# Exploring a minibinder interface, mutant by mutant

The target is the Complex 1 LYR protein domain-containing protein from Tylenchina.

Target sequence: MANRSTWISLYKELRRTANQFPQYNYREFAGRRIRDYFEANKSVTNQDQQKALYKEAVESLEKLKRQVVVSKQYPYRPLVIEQPKPASL

Starting minibinder: SDEEKQRVLEFREMQKPNLVVLAGYSKEEAKILLKERIDLFLGPDAAEKFGKLADDTVEKAHAAKEKASSEEELAERAAELADELAEEILQN

Predicted complex (target, then binder):
């Protein structure tokens, strides 16, 4: 069973991964989608549902990482203000 | 709902450059990647419901890459495919 600190850690990792998108609109959209997912699920109290939601979120993290890789392959030319510093690893 | 419609419209704009990149992957990988993007941004119900539509879109994007004489031509076709994909999702 996932506890609160495990959920918080997963949320942070999802947000960190989403922030790796080179494109501003992708970062913003993914961030909002992640927040909406966690907000919709934070009132779930059934343990079986919590386990299923946690498993889905872990799988989604791996999918999100693959989408970041795809997004980095085509040179997107963001506006200067959308590129505040070089990509950090 | 209005929020769901807004998500699909935002997804549409994301797909225009995405389909150009996916046309460079194998068809099998591109189909997995597009369905995973739908799952992540629109939800698992959309990924299940529109899986075949996503597969067809990848096939068309690959065909467009084979026919295109320039990257601009591929991008124009990819934008049309992104619009078609989003339109089908909004109607269903």
């Amino acid at each position: 069973m996932a506890n609160r600190s495990t959920w918080i850690s997963l949320y942070k990792e999802l947000r960190r991964t989403a922030n790796q998108f080179p494109q501003y609109n992708y970062r913003e959209f993914a961030g909002r989608r992640i927040r909406d997912y966690f907000e919709a699920n934070k009132s779930v109290t059934n343990q079986d549902q919590q386990k299923a939601l946690y498993k889905e979120a872990v799988e989604s993290l791996e999918k999100l990482k693959r989408q970041v890789v795809v997004s980095k392959q085509y040179p997107y030319r963001p506006l200067v203000i959308e590129q505040p510093k070089p990509a950090s690893l | 709902s209005d929020e769901e419609k807004q998500r699909v419209l935002e997804f549409r704009e994301m797909q225009k450059p995405n389909l150009v990149v996916l046309a460079g992957y194998s068809k099998e990988e591109a189909k997995i990647l597009l369905k995973e993007r739908i799952d992540l941004f629109l939800g698992p119900d959309a990924a299940e419901k529109f899986g075949k539509l996503a597969d067809d879109t990848v096939e068309k994007a690959h065909a467009a890459k084979e026919k295109a004489s320039s990257e601009e031509e591929l991008a124009e076709r990819a934008a049309e495919l992104a619009d078609e994909l989003a339109e089908e999702i909004l109607q269903n």

All structures here are predictions, and every outcome is computed from them rather than measured.

## 1. M14L+E36Y

Problem: Binder Met14 lies against target Tyr26 and Phe29, while binder Glu36 touches target Lys63 and forms a salt bridge with Arg66. What does M14L+E36Y do?

Solution: The mutant ranks far worse than the starting design and cannot be placed reliably on the target. Losing the salt bridge may matter, as may trading flexible methionine for branched leucine.

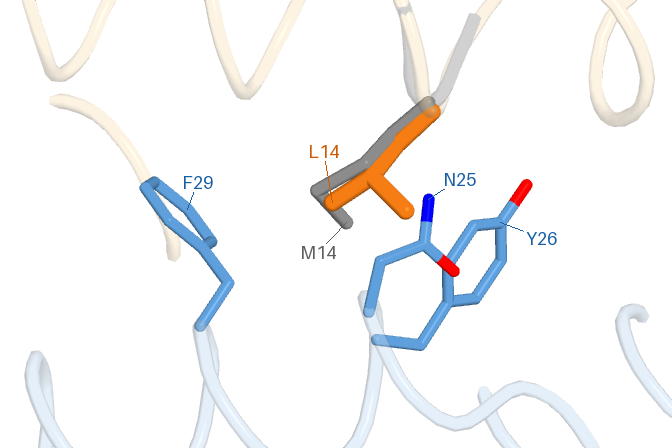
M14L overlaid on the earlier pose, with the old side chain gray, the new one orange, and target Asn25, Tyr26 and Phe29 blue. The close-ups each come from a single predicted structure, whose polar contacts are dashed; a bond that most other predictions lack is treated as absent in the text.

## 2. L40P

Problem: Leu40, in the binder's second helix, nestles against target Ser60, Lys63 and Leu64, with a backbone hydrogen bond to Arg33. How does L40P fare?

Solution: It brings a large predicted loss, with no dependable docking. Proline offers less nonpolar surface than leucine and lacks a backbone amide hydrogen, so it may also distort the helix.

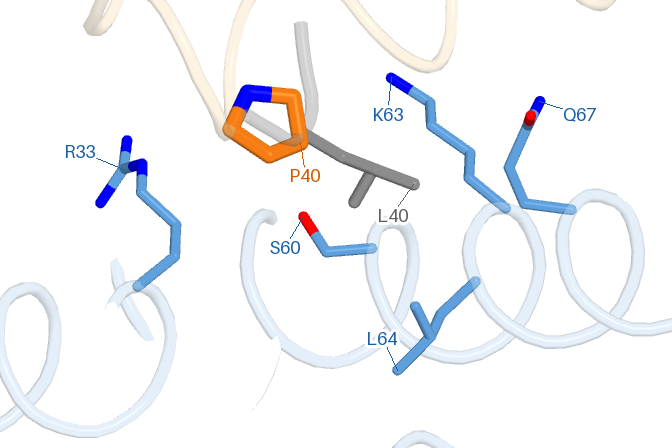
L40P overlaid on the earlier pose, near target Arg33, Ser60, Lys63 and Leu64.

## 3. L40D

Problem: What if L40D puts a negative charge where that same leucine meets target Lys63 and Leu64?

Solution: This mutant ranks worse, and its placement is uncertain. Despite the nearby lysine, the site probably prefers a nonpolar side chain.

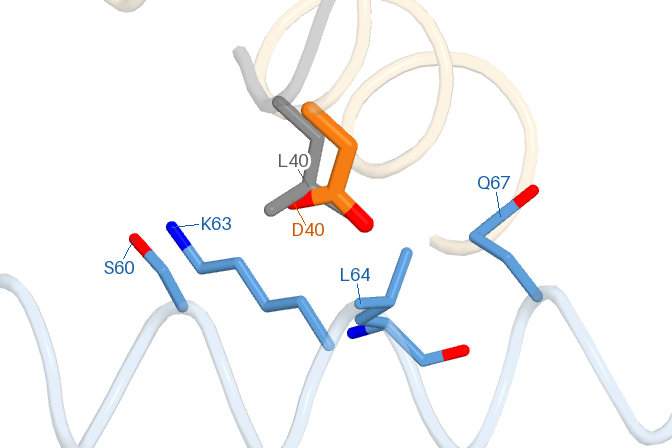
L40D beside target Ser60, Lys63, Leu64 and Gln67.

## 4. V21I+E36Y

Problem: Binder Val21 contacts target Val70, Gln73 and Tyr74, and binder Glu36 pairs with target Arg66. What follows from V21I+E36Y?

Solution: It is expected to be a much weaker binder, and no convincing complex emerges. E36Y is shared with the first mutant, which casts suspicion on it without isolating its effect.

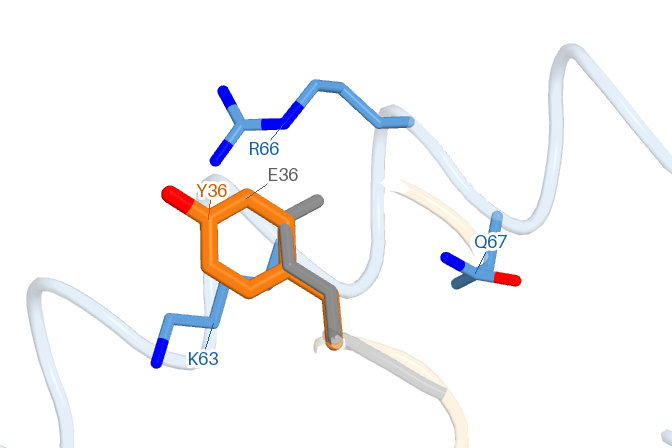
E36Y overlaid on the earlier pose, near target Lys63, Arg66 and Gln67.

## 5. N18T+F41Y

Problem: Binder Asn18 grazes target Tyr26 and Val70, while binder Phe41 rests on target Phe29. How does N18T+F41Y compare?

Solution: It ranks worse. The threonine still brushes target Val70, and the tyrosine keeps the contact with Phe29. Burying tyrosine's hydroxyl could be costly, but the contacts give no clear explanation.

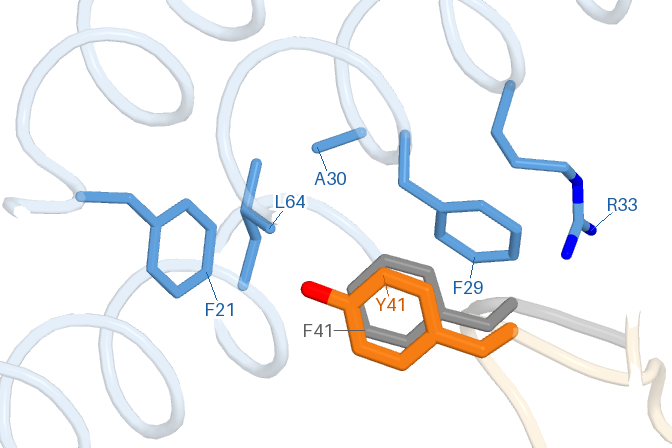
F41Y among target Phe21, Phe29, Ala30 and Arg33.

## 6. M14Y+Y25N+R37L+L40S

Problem: Binder Tyr25 hydrogen-bonds to target Gln73, and binder Arg37 to target Gln67 and Ser71. Binder Met14 and Leu40 touch target Phe29 and Leu64, respectively. What happens with M14Y+Y25N+R37L+L40S?

Solution: The predicted loss is large, so the starting design remains the best design so far. With no trustworthy pose and four interface positions changed, no single substitution can be blamed.

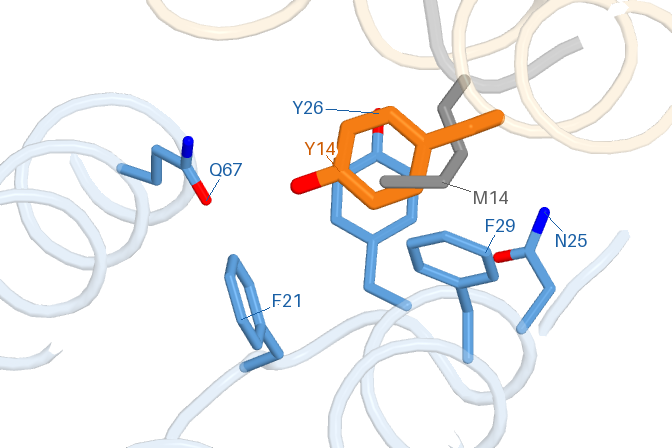
M14Y near target Phe21, Tyr26, Phe29 and Gln67.

## 7. E10V+R37S

Problem: Binder Glu10 touches target Phe29 and forms a salt bridge with Arg32. Binder Arg37 leans on target Tyr26 and hydrogen-bonds to Gln67 and Ser71. Where does E10V+R37S land?

Solution: It ranks far better and becomes the best design so far. The valine keeps contact with target Phe29, while the serine only skims Gln67. Perhaps the bulky, charged arginine cost more to bury than its hydrogen bonds repaid, though this mutant alone cannot divide the credit.

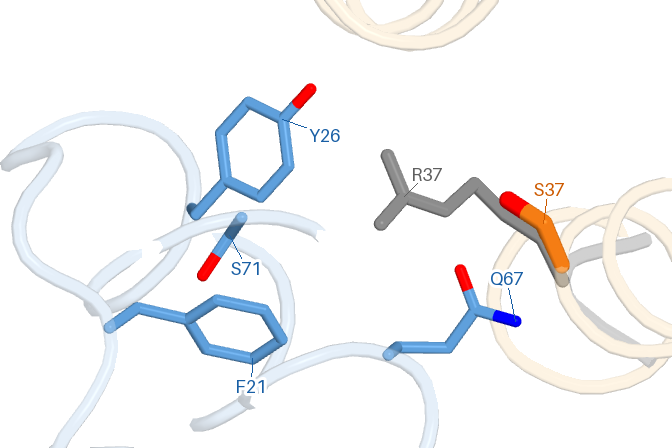
R37S with target Phe21, Tyr26, Gln67 and Ser71.

## 8. N18M+L42W

Problem: Binder Asn18 now hydrogen-bonds to target Tyr74, and binder Leu42 just reaches target Arg33. What is the effect of N18M+L42W?

Solution: A much weaker binder is expected. The methionine touches target Tyr74 without the hydrogen bond, and the tryptophan makes little contact. Binder Met14 also loses target Phe29, and binder Phe41 loses target Ala30, suggesting that the added bulk unsettles the fit.

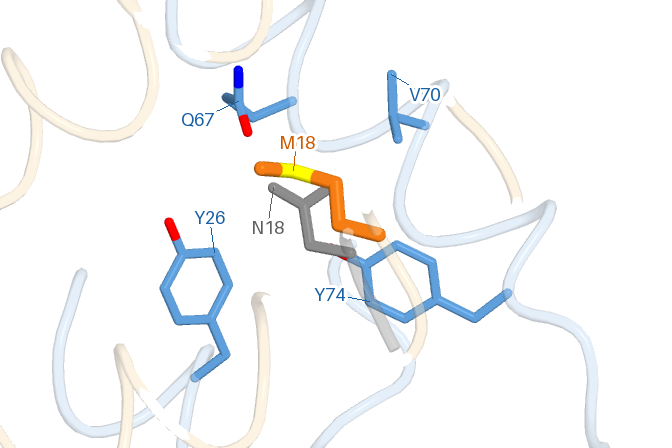
N18M near target Tyr26, Val70 and Tyr74.

## 9. V10E

Problem: Binder Val10 sits against target Phe29. What does V10E, a return to the original residue, do?

Solution: This is a predicted gain, and it is carried forward. Glutamate keeps the contact and restores the salt bridge to target Arg32, the likely benefit. Binder Arg7, Phe11 and Leu22 also pick up contacts with target Arg33, Phe29 and Val70, respectively. The best design so far now differs from the start only by R37S, which therefore earns the credit for the earlier advance.

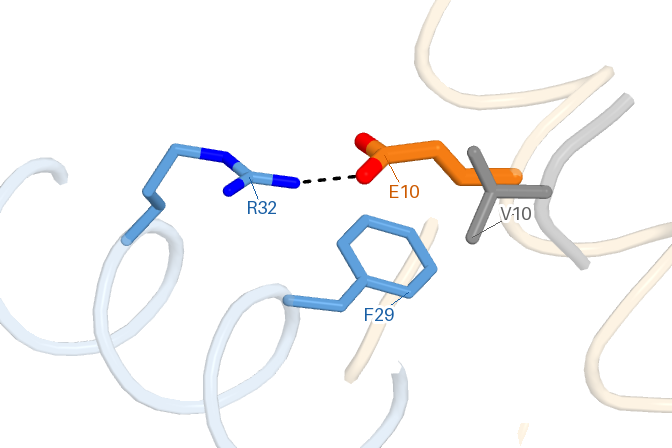
V10E beside target Phe29 and Arg32.

## 10. L22V+Y25L+E36D+L40F

Problem: Binder Leu22, Tyr25, Glu36 and Leu40 meet target Val70, Gln73, Arg66 and Leu64, respectively. How does L22V+Y25L+E36D+L40F perform?

Solution: It ranks worse. The binder shifts, with the phenylalanine reaching target Ala30 and Ile34 and the aspartate preserving the salt bridge. The lost hydrogen bond to target Gln73 and looser contact with Val70 may outweigh the new packing.

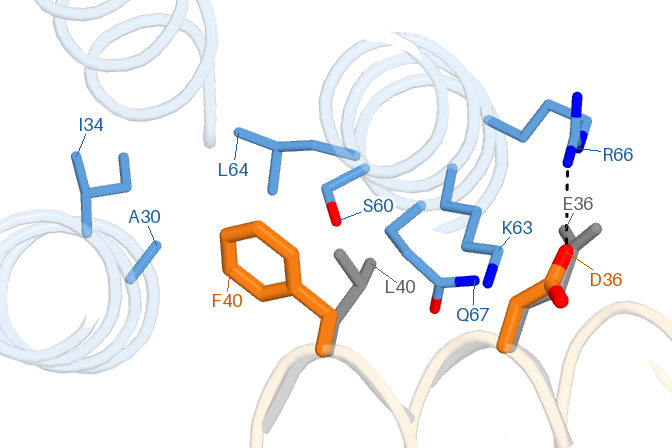
L40F and E36D with target Ala30, Ile34, Lys63, Leu64 and Arg66.

## 11. P17Y+F41I

Problem: Binder Pro17 touches target Tyr74. Binder Phe41 fits against target Phe21, Phe29 and Ala30, with a backbone hydrogen bond to Arg33. What comes of P17Y+F41I?

Solution: The result is a large predicted loss. In a shifted pose, the tyrosine still meets target Tyr74, but the isoleucine retains only Phe29. It probably cannot span the patch as a flat ring does, although either substitution could contribute.

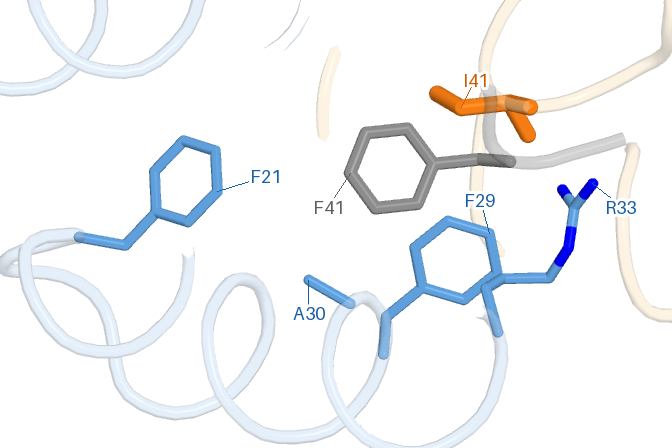
F41I facing target Phe21, Phe29, Ala30 and Arg33.

## 12. E36G+L40Y

Problem: Binder Glu36 and Leu40 both contact target Lys63, and the glutamate also pairs with Arg66. How does E36G+L40Y rank?

Solution: It ranks far worse. The binder moves, the salt bridge disappears, and neither new residue holds target Lys63. Glycine may loosen the helix, while tyrosine may be too large for leucine's place.

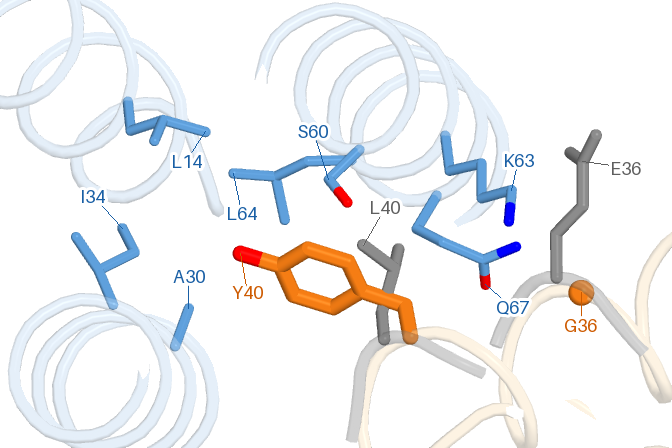
L40Y and E36G near target Ser60, Lys63, Leu64 and Gln67.

## 13. E10A+M14Y

Problem: Binder Glu10 pairs with target Arg32, and binder Met14 lies across target Tyr26 and Phe29. What does E10A+M14Y change?

Solution: The mutant is expected to be a much weaker binder. Alanine gives up the salt bridge, while tyrosine leaves target Phe29, reaches Phe21 and hydrogen-bonds to Gln67. The new contacts apparently do not make up for those lost.

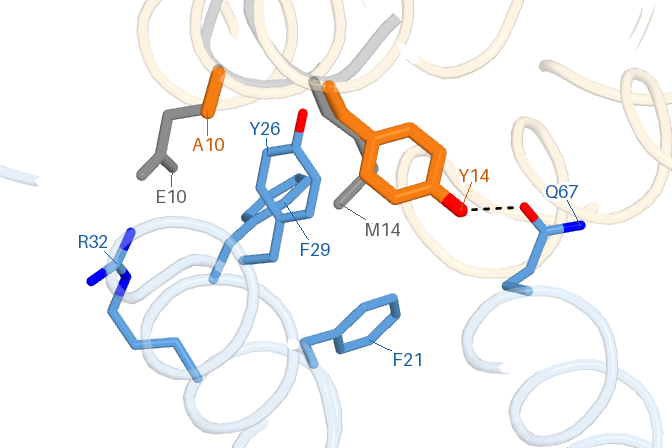
M14Y and E10A with target Phe21, Tyr26, Phe29, Arg32 and Gln67.

## 14. K67A

Problem: Lys67, in the binder's third helix, has no consistent contact with the target. What does K67A do?

Solution: The ranking is essentially unchanged, and the substitution is not kept. Alanine does not engage the target either, which probably explains why it matters so little.

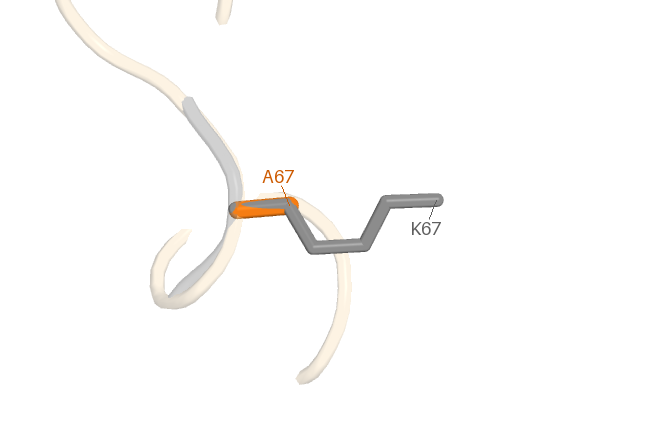
K67A, with no target residue close enough to draw.

## 15. R7V+V21S+D39Q+F41D

Problem: Binder Arg7 and Phe41 touch target Phe29, binder Val21 meets target Val70, and binder Asp39 forms a salt bridge with target Lys63. How does R7V+V21S+D39Q+F41D fare?

Solution: It ranks far worse, without a reliable bound arrangement. Making two nonpolar contact residues polar while removing a salt bridge plausibly strips away too much of the interface.

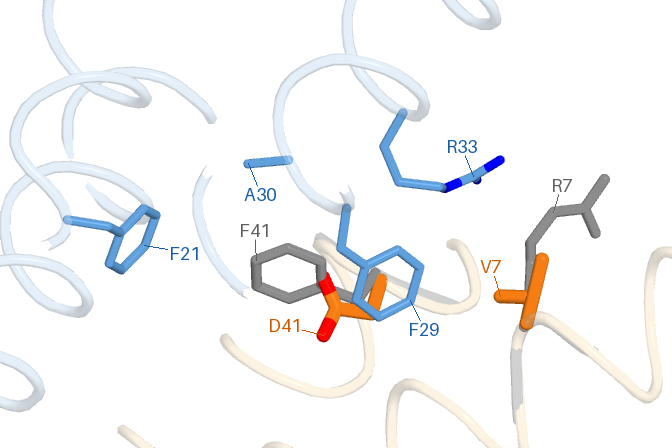
F41D and R7V overlaid on the earlier pose, near target Phe21, Phe29 and Arg33.

## 16. R7D+A46M+K49R+E71M

Problem: Binder Arg7 touches target Phe29 and the likewise positive Arg33. Binder Ala46 and Lys49 make no lasting contact, and binder Glu71 grazes target Pro75. What follows from R7D+A46M+K49R+E71M?

Solution: The mutant ranks better, and all four substitutions are carried forward. The aspartate stays against target Phe29 and forms a salt bridge with Arg33, while the other three new residues have no regular target partner. Turning repulsion into attraction is the likeliest cause, although R7D is not tested alone.

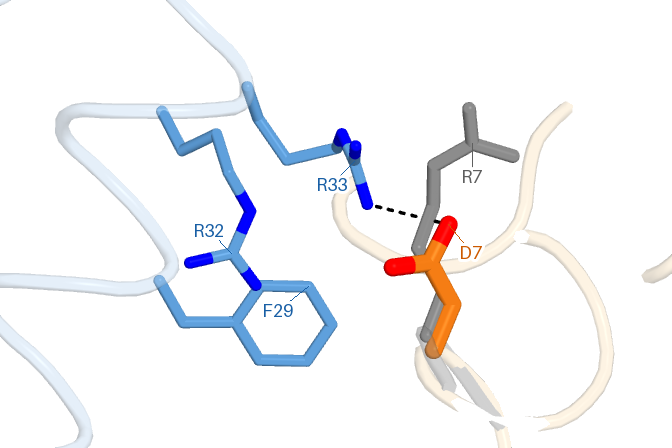
R7D beside target Phe29, Arg32 and Arg33.

## 17. F41R

Problem: Binder Phe41 still covers target Phe21, Phe29 and Ala30. What happens with F41R?

Solution: A large predicted loss follows. Of those partners, arginine keeps only Phe29, and it brings positive charge close to target Arg32. Binder Asp7 also loses its salt bridge. Poorer packing and repulsion probably both contribute.

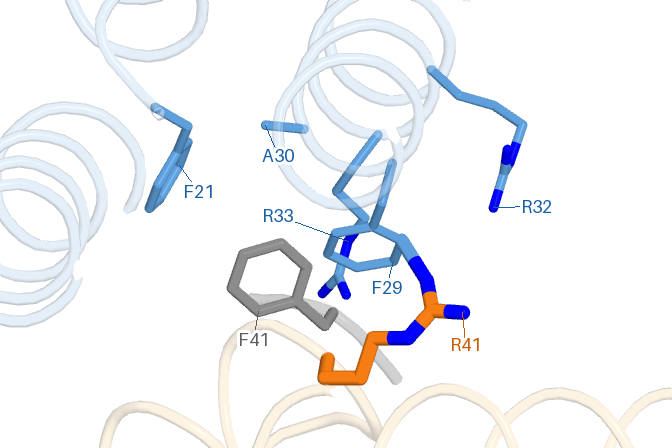
F41R among target Phe21, Phe29, Ala30, Arg32 and Arg33.

## 18. M14L+V21W+E36Y+F41D

Problem: Binder Met14 and Phe41 share target Phe29, binder Val21 touches target Tyr74, and binder Glu36 pairs with target Arg66. Where does M14L+V21W+E36Y+F41D land?

Solution: It is expected to be a far weaker binder, and its position on the target is unresolved. Crowding by tryptophan, a missing salt bridge and a charge on a nonpolar patch are all possible causes.

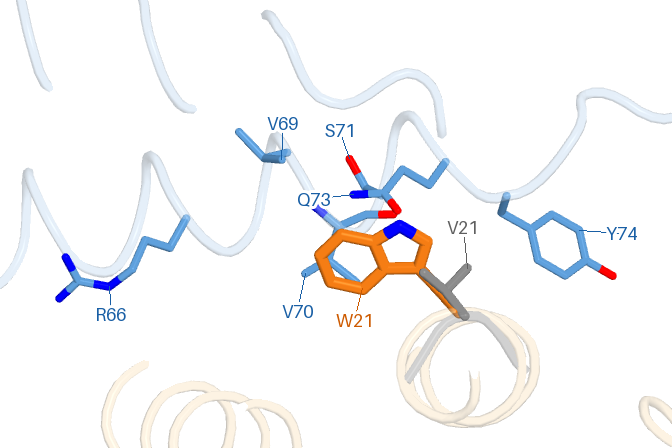
V21W overlaid on the earlier pose, near target Val70, Gln73 and Tyr74.

## 19. F11W+F41V

Problem: Binder Phe11 lightly brushes target Phe29, part of the patch under binder Phe41. How does F11W+F41V compare?

Solution: It ranks far worse. The tryptophan finds no stable partner, and the valine holds only target Phe29. This echoes the isoleucine mutant and suggests that a smaller, branched side chain underfills the site, though F11W may share the blame.

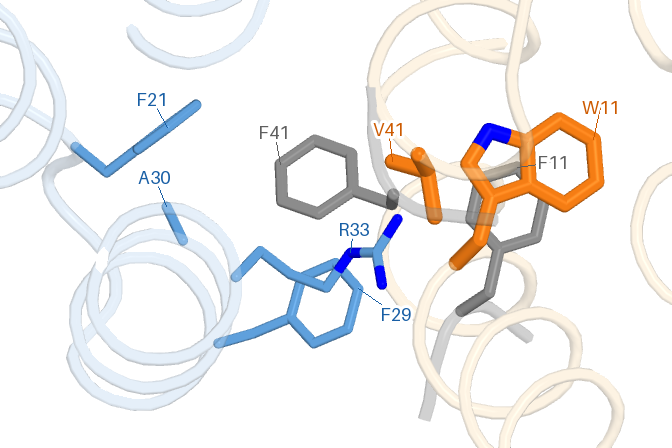
F41V and F11W with target Phe21, Phe29, Ala30 and Arg33.

## What this target wants from a binder

The best design overall is mutant 16, which carries R7D+R37S+A46M+K49R+E71M. It ranks far better than the start, and its interface is predicted with confidence.

Final sequence: SDEEKQDVLEFREMQKPNLVVLAGYSKEEAKILLKESIDLFLGPDMAERFGKLADDTVEKAHAAKEKASSMEELAERAAELADELAEEILQN

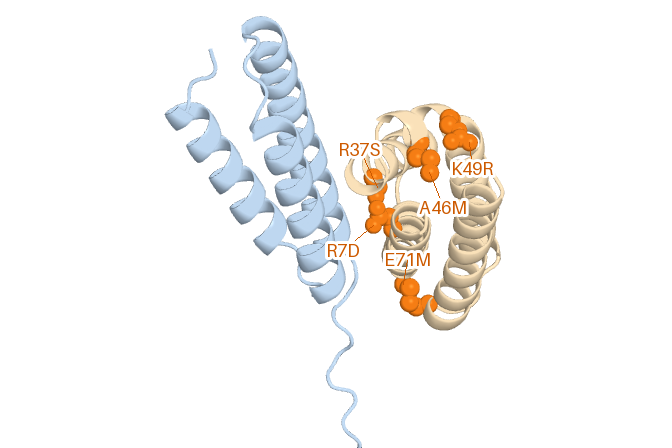
The final complex, with the target pale blue, the binder pale orange, and side chains that differ from the start as orange spheres.

The predictions favor a closely fitted nonpolar core. Binder Phe41 covers target Phe21, Phe29 and Ala30, and binder Leu40 lies against target Ser60, Lys63 and Leu64. Every mutant altering either position ranks lower, including the single substitutions. Binder Met14, on target Tyr26 and Phe29, and binder Val21, on target Val70, Gln73 and Tyr74, also look worth keeping, as does the hydrogen bond from binder Tyr25 to target Gln73. These three, however, change only alongside other positions.

Around that core, the predictions favor acidic side chains facing positive ones: binder Asp7, Glu10, Glu36 and Asp39 pair with target Arg33, Arg32, Arg66 and Lys63, respectively. The evidence is most direct for binder Glu10. At binder position 37, small serine is preferred to arginine, despite the hydrogen bonds it gives up.

The predictions argue against proline or aspartate at binder position 40 and arginine at 41. Less certainly, they disfavor aromatic rings at 14, 36 and 40, and smaller branched side chains at 41.